# Minibinder design against a putative GAF sensor protein from Acidobacteriota

Target sequence: MLAASRIDEVRQAVAELAQAAPTARDLMQQMVKALHERMLKYNWVGFYLLEPGADPPVLVLGAFEGAMTPHTRIPLNQGICGAAASSGRTVVVDDVSKDPRYLACSLETKSEIVVPVFVQGKVVGELDIDSHFSSAFTLEHQELVQYCAMLVGTKLEASGR

Starting binder: VSETEAYLASPEFPRVLDIYRISQFGGREGVARATPEELRRATERLLELHLPEVLEEWRAARR

Structure prediction before any mutation:
């Protein structure tokens, strides 16, 4: 109920950011700030982008908000981010302490969502959100985060050409 | 005693406030560097923006 009202507000805010931002890079920078500022449980928010031409493929940290992380480059065979990029599917972990894929870097993180960003059906990166609260990413939150990733994918397609 | 007053007096409030400050200041080191005014403002922001959500979760945890 109250979370849904906040989710509706944030959905509108990120849609407005997507319309106003001149580039996908600007959109990603503004979006991580907005999500982190407005959502109590979005305690680290970041985009990882596939490095063009890298073999083996690697995700490189782009725009983020929250504490610094040592995981600035993530191979596709590592972690929850690797799983999302490899499968092309949203990955939700309600308790990272029980998931062997989690790259153990912060004692604060308890749950995580990773949503792939697509351009023309291909994964080009992902939106990664860590929460200090367990089970933070209910269906409504998953839908919001997926919408955010779609906005970035659309912006990349329109302007990254 | 209102529900808000009961929450603020509970051990849950300082726990949530600590989490919020760590999030807002980019980690424990950022909290350690924060001024008293910045810490007070974070408390105000938590209550201004998120009080309904934290009260609902506190209610749910006590069921």
């Amino acid at each position: 109920m109250l979370a849904a009202s906040r989710i509706d507000e944030v959905r509108q805010a990120v849609a407005e950011l997507a319309q106003a931002a001149p580039t996908a890079r600007d959109l990603m920078q503004q979006m991580v700030k907005a999500l982190h500022e407005r959502m109590l449980k979005y305690n680290w928010v970041g985009f990882y982008l596939l490095e063009p031409g890298a073999d083996p493929p690697v995700l490189v940290l782009g725009a983020f908000e929250g504490a610094m992380t040592p995981h600035t480059r993530i191979p596709l065979n590592q972690g929850i981010c690797g799983a999302a990029a490899s499968s092309g599917r949203t990955v939700v972990v309600d308790d990272v302490s029980k998931d062997p894929r989690y790259l153990a870097c912060s004692l604060e993180t308890k749950s995580e969502i990773v949503v792939p960003v697509f351009v023309q059906g291909k994964v080009v990166g992902e939106l990664d959100i860590d929460s200090h609260f367990s089970s933070a990413f209910t269906l409504e939150h998953q839908e919001l985060v997926q919408y955010c990733a779609m906005l970035v994918g659309t912006k990349l397609e329109a302007s990254g050409r | 005693v209102s529900e808000t007053e009961a929450y603020l007096a509970s051990p849950e409030f300082p726990r949530v406030l600590d989490i919020y400050r760590i999030s807002q200041f980019g980690g424990r080191e950022g909290v350690a560097r924060a001024t008293p005014e910045e810490l007070r403002r974070a408390t105000e922001r938590l209550l201004e923006l998120h009080l309904p959500e934290v009260l609902e979760e506190w209610r749910a945890a006590r069921r």

All structures and effects on binding described here were computed, and none has been tested experimentally.

## 1. I19T and H50L

Binder I19, in helix 2, packed against target H132 and F133, while H50, in helix 4, lay against target L40. The variant was predicted to bind far more loosely than the starting design. It had no reliable pose, so the loss could not be traced to either change.

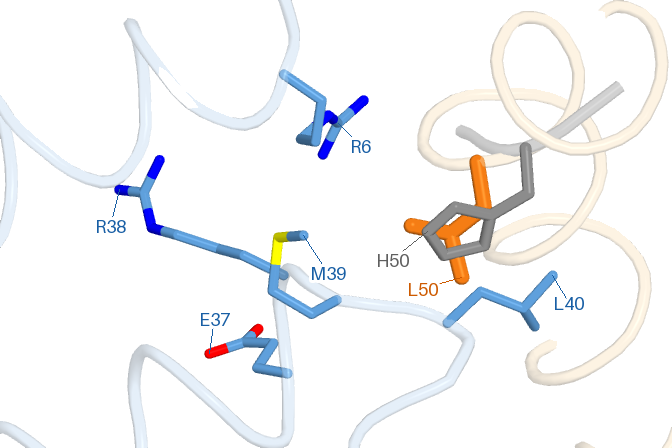
H50L near target R6, E37 and L40, with the old side chain gray, the new one orange and target residues blue. Dashes in these pictures mark polar contacts in a single prediction; only those that persist from model to model count as bonds in the text.

## 2. G27M and R28F

Binder loop residue G27 grazed target A67, and R28, in helix 3, formed a salt bridge with target E108. With these changes, modeled binding ended up much worse. No dependable pose emerged. Phenylalanine cannot pair with a carboxylate, and methionine may have strained a loop suited to glycine.

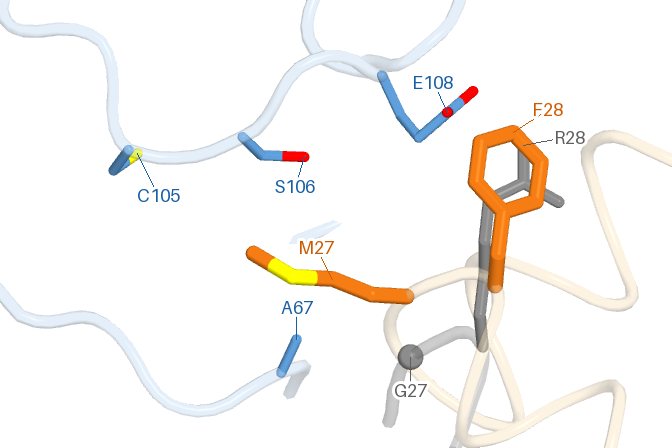
G27M and R28F near target A67 and E108.

## 3. L49M and E57W

In binder helix 4, L49 made a backbone hydrogen bond to target R6, and E57 formed a salt bridge with target K41. Against the starting design, predicted affinity fell sharply. The binder's placement was uncertain, but losing the charge opposite K41 was a possible cause.

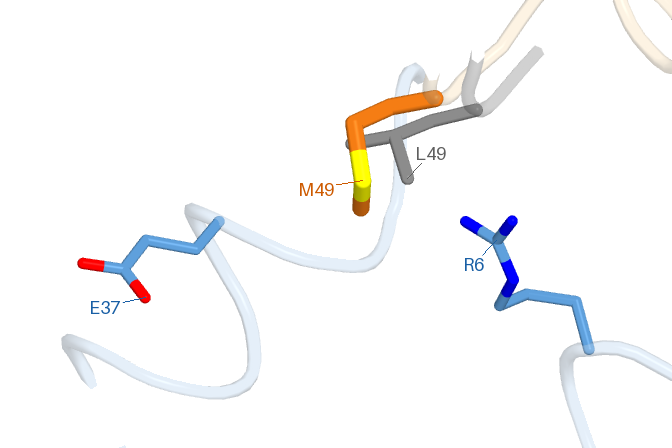
L49M near target R6 and E37.

## 4. Q24H and G26P

Binder Q24, in helix 2, only brushed target H36, as loop residue G26 did target G66 and A67. Under these changes, predicted binding was better, and the variant became the best design so far.

H24 now packed against H36, and P26 against G66 and A67. Binder S23 gained a hydrogen bond to the backbone of target N43, and H50 one to target R6, while Y20 lost contact with target L40. The two rings probably supplied more packing surface, and proline may have stiffened the loop, but their contributions were not separated.

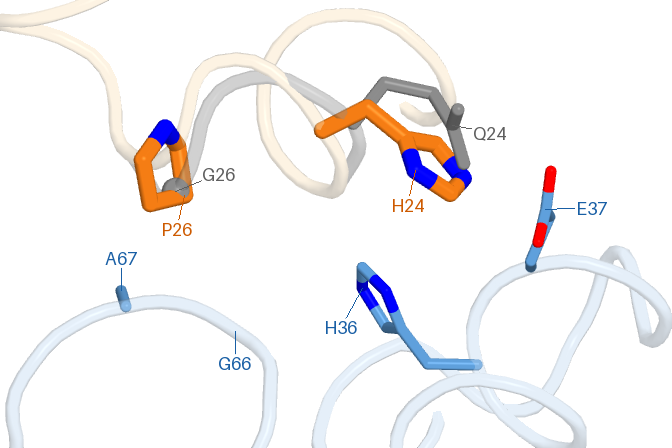
Q24H and G26P near target H36, G66 and A67.

## 5. S23Y and R28H

Binder S23, in helix 2, hydrogen-bonded to target H36 and N43, and R28 paired with target E108. In the model, the variant bound far worse than the best design so far. It found no convincing pose. Tyrosine was probably too large for the serine's polar site, and histidine is short and mostly uncharged.

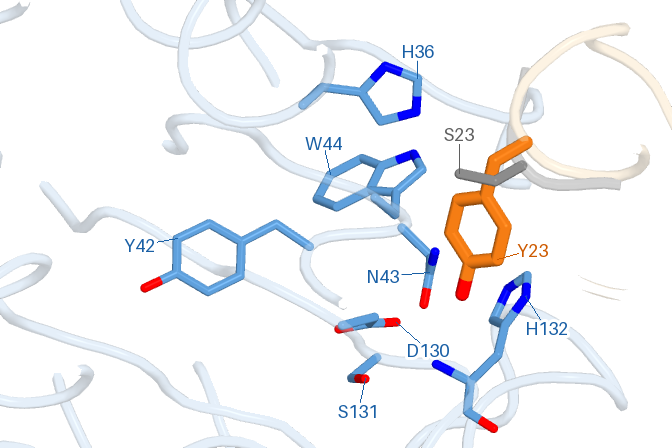
S23Y overlaid on the earlier design's pose, near target H36, N43 and H132.

## 6. R28K and L46P

Binder R28 held the salt bridge to target E108, and L46, in helix 4, made marginal contact with target L40. The pair was predicted to hurt binding badly. The pose was unresolved. Lysine kept the charge, so either arginine's shape mattered or proline disrupted helix 4, or both.

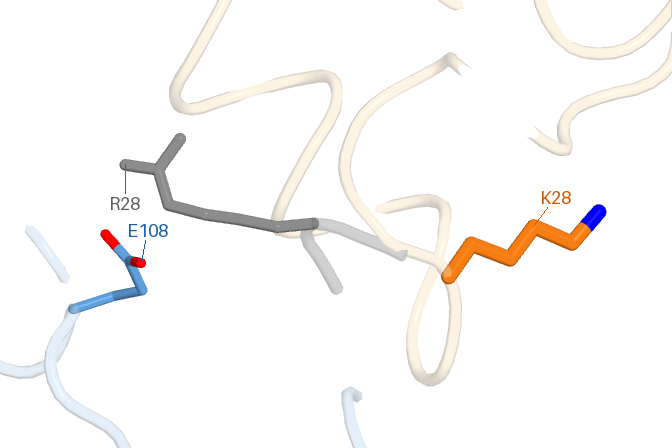
R28K overlaid on the earlier design's pose, near target E108.

## 7. L49R and E53I

In binder helix 4, L49 bonded through its backbone to target R6, and E53 packed against target L40. This variant was expected to bind more loosely than the best design so far. R49 kept the backbone bond, while I53 lay against R6 instead of L40. Adding a positive charge and removing a negative one near R6 may have been unfavorable.

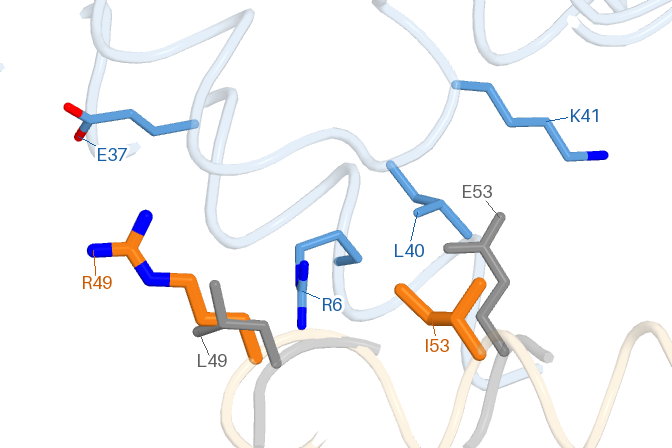
L49R and E53I near target R6 and L40.

## 8. R28S and L49I

Binder R28 paired with target E108, and the L49 backbone with target R6. The binder ended up with far worse predicted binding.

I49 preserved the backbone bond, but S28 made no lasting contact. Binder S23 lost a hydrogen bond to target H36 and P26 left target G66, although H50 gained contacts with target E37 and R38. Losing the salt bridge plausibly loosened the neighboring loop.

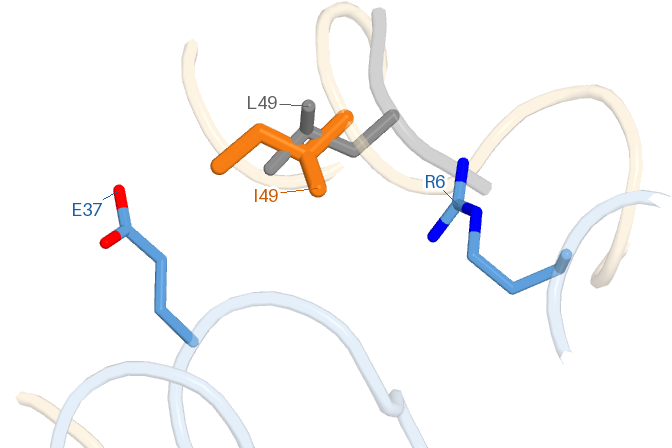
L49I near target R6 and E37.

## 9. S23G and R28P

Binder S23 made hydrogen bonds to target H36 and N43, and R28 bridged to target E108. Relative to the best design so far, computed affinity dropped steeply. No pose could be trusted. Both polar side chains were gone, and glycine and proline can each destabilize a helix.

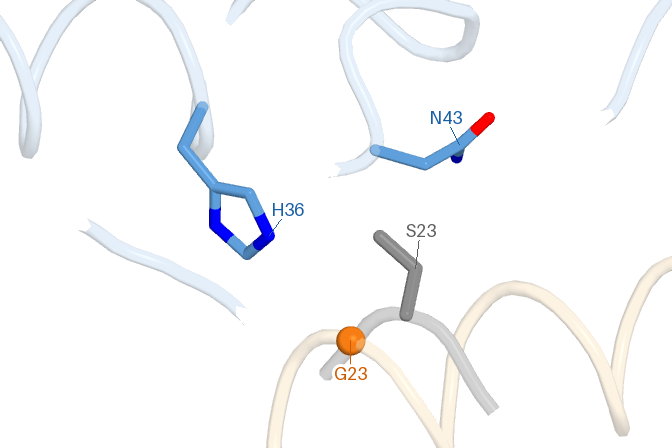
S23G near target H36 and N43.

## 10. I22T and L46A

Binder I22, in helix 2, by now only skimmed target E108 and H132, as L46 did target L40. Predicted binding was much worse under these changes. There was no reliable pose, and such light contacts did not explain the loss. The larger hydrophobic residues may have supported the binder's own fold.

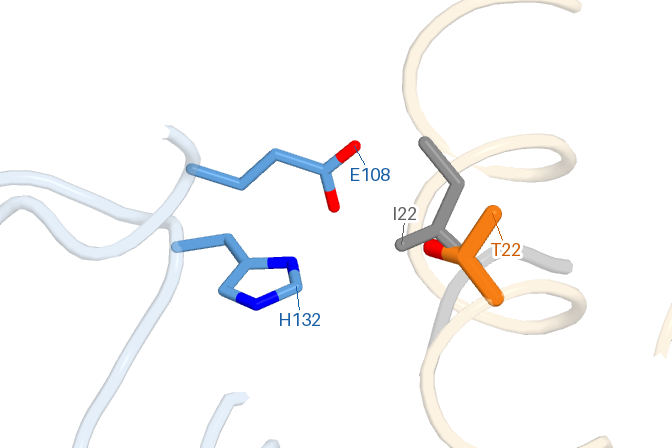
I22T near target E108 and H132.

## 11. L46A and P52A

In binder helix 4, L46 grazed target L40, and P52 packed against target L2. The model suggested that this variant bound worse than the best design so far. Neither alanine kept a steady contact, and binder E53 left L40 while V16 gained contact with it. Smaller side chains probably weakened the packing of helix 4.

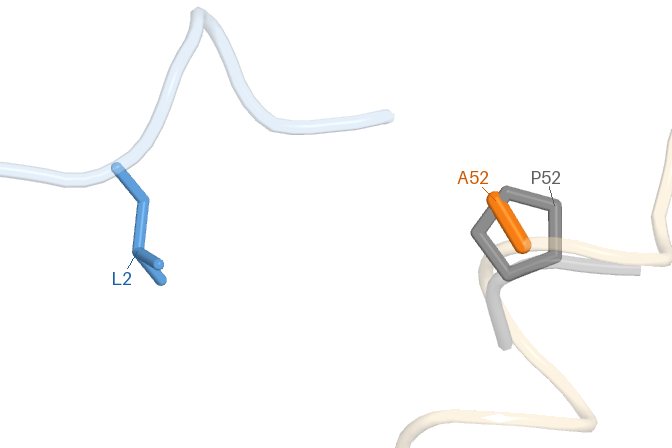
P52A near target L2.

## 12. I19A and I22M

Binder I19 rested on target H132 and F133, and I22 lightly touched target E108 and H132. These changes appeared to hurt modeled binding. A19 retained F133 and made a backbone hydrogen bond to H132, but no longer packed against it. M22 packed against E108, and binder V16 against F133. These gains perhaps could not offset the lost bulk at position 19.

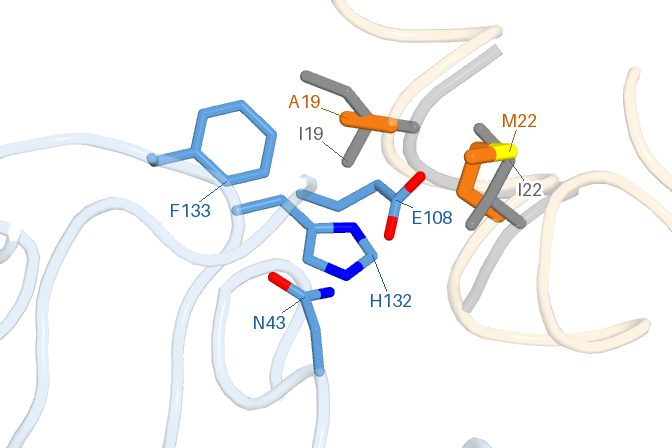
I19A and I22M near target E108, H132 and F133.

## 13. I19S and V54Y

Binder I19 packed against target H132 and F133, while V54, in helix 4, just reached target L40. Binding was predicted to be looser than for the best design so far.

S19 kept both neighbors and hydrogen-bonded to target N43 and H132. Y54 packed against L40, and binder V16 and I22 gained packing too. However, binder S23 lost a hydrogen bond to N43, and E53 left L40. The new contacts may partly have displaced more useful ones.

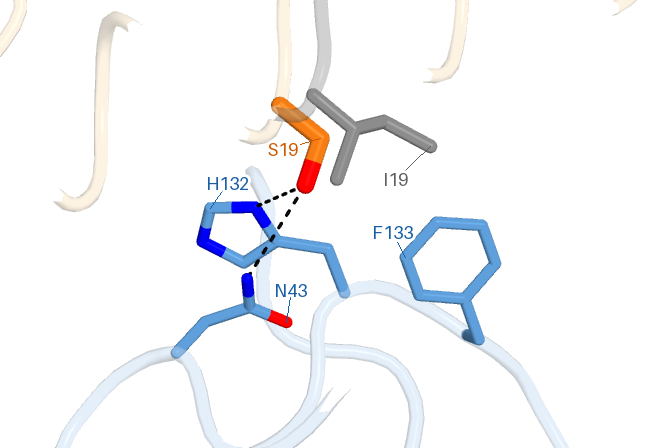
I19S near target N43, H132 and F133.

## 14. G27S and R28N

Binder G27 sat at the edge of target A67, and R28 paired with target E108. Modeled binding came out far worse. The complex had no dependable pose. Asparagine, short and neutral, could not replace the salt bridge, though the loop change may also have contributed.

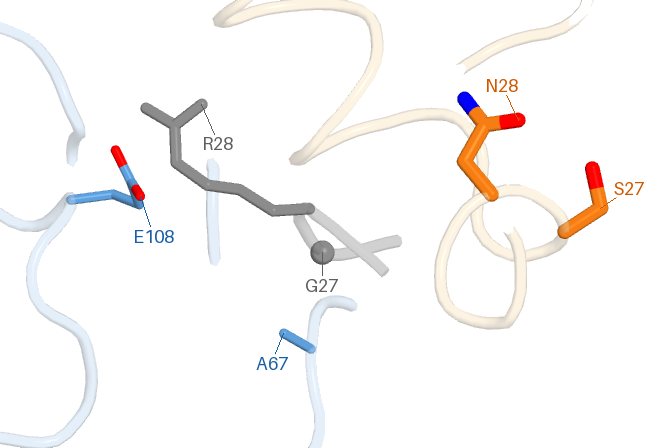
G27S and R28N overlaid on the earlier design's pose, near target A67 and E108.

## 15. R28Q and E53L

Binder R28 bridged to target E108, and E53 lay against target L40. Compared with the best design so far, these changes greatly lowered predicted affinity. Placement was again uncertain. Glutamine lacks arginine's charge, a likely cause, but E53L was not tested alone.

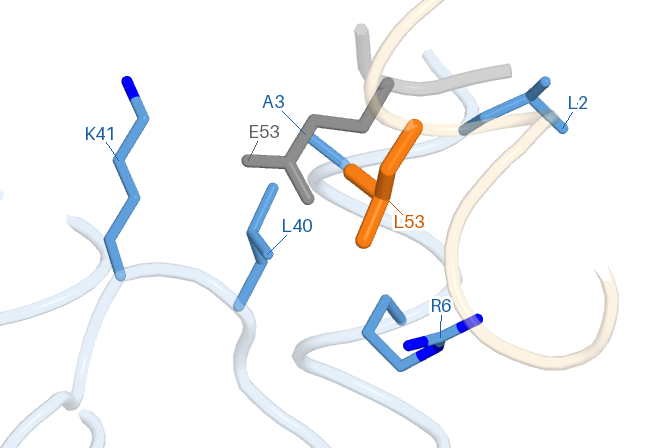
E53L near target R6, L40 and K41.

## 16. I19Y and E57D

Binder I19 packed against target H132 and F133, and E57 paired with target K41. Predicted binding was better under these changes, and both were kept.

Y19 retained its packing and added a hydrogen bond to target K110 and a backbone one to H132. D57 preserved the salt bridge, while binder V16 gained packing against F133, and I22 against H132. Tyrosine plausibly suited this site by offering both a broad ring and a hydroxyl, although E57D may have contributed.

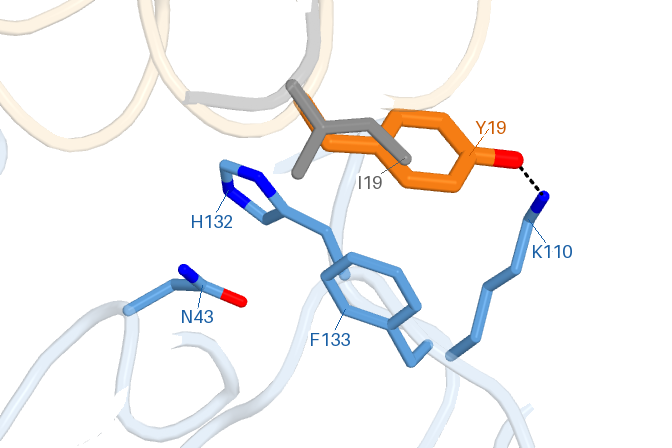
I19Y near target K110, H132 and F133.

## The final design

The best design overall carried I19Y, Q24H, G26P and E57D. It was predicted to bind far better than the starting design, with a confidently modeled interface.

Final sequence: VSETEAYLASPEFPRVLDYYRISHFPGREGVARATPEELRRATERLLELHLPEVLEDWRAARR

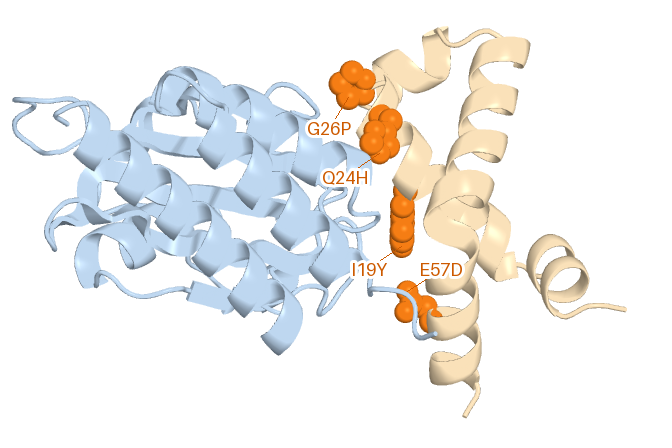
The final complex, with the target pale blue, the binder pale orange and side chains that differ from the start as orange spheres.

## What this target wants from a binder

Every variant combined two changes, so preferences at single positions remain inferences. The predictions most consistently favored binder R28 opposite target E108: every variant replacing it fared far worse, even the one with lysine. They also favored a small hydrogen-bonding S23 beside target H36 and N43, and tyrosine at binder position 19 against target H132, F133 and K110, flanked by hydrophobic V16 and I22. Rings suited binder positions 24 and 26, with histidine against target H36 and proline against target G66 and A67.

Along binder helix 4, the models favored H50 and E53 against target L40, the L49 backbone bond to target R6, and an acidic residue at 57 facing target K41. They argued against small side chains at binder position 19, replacing G27, and shrinking I22, L46 or P52, even where a residue made little contact with the target.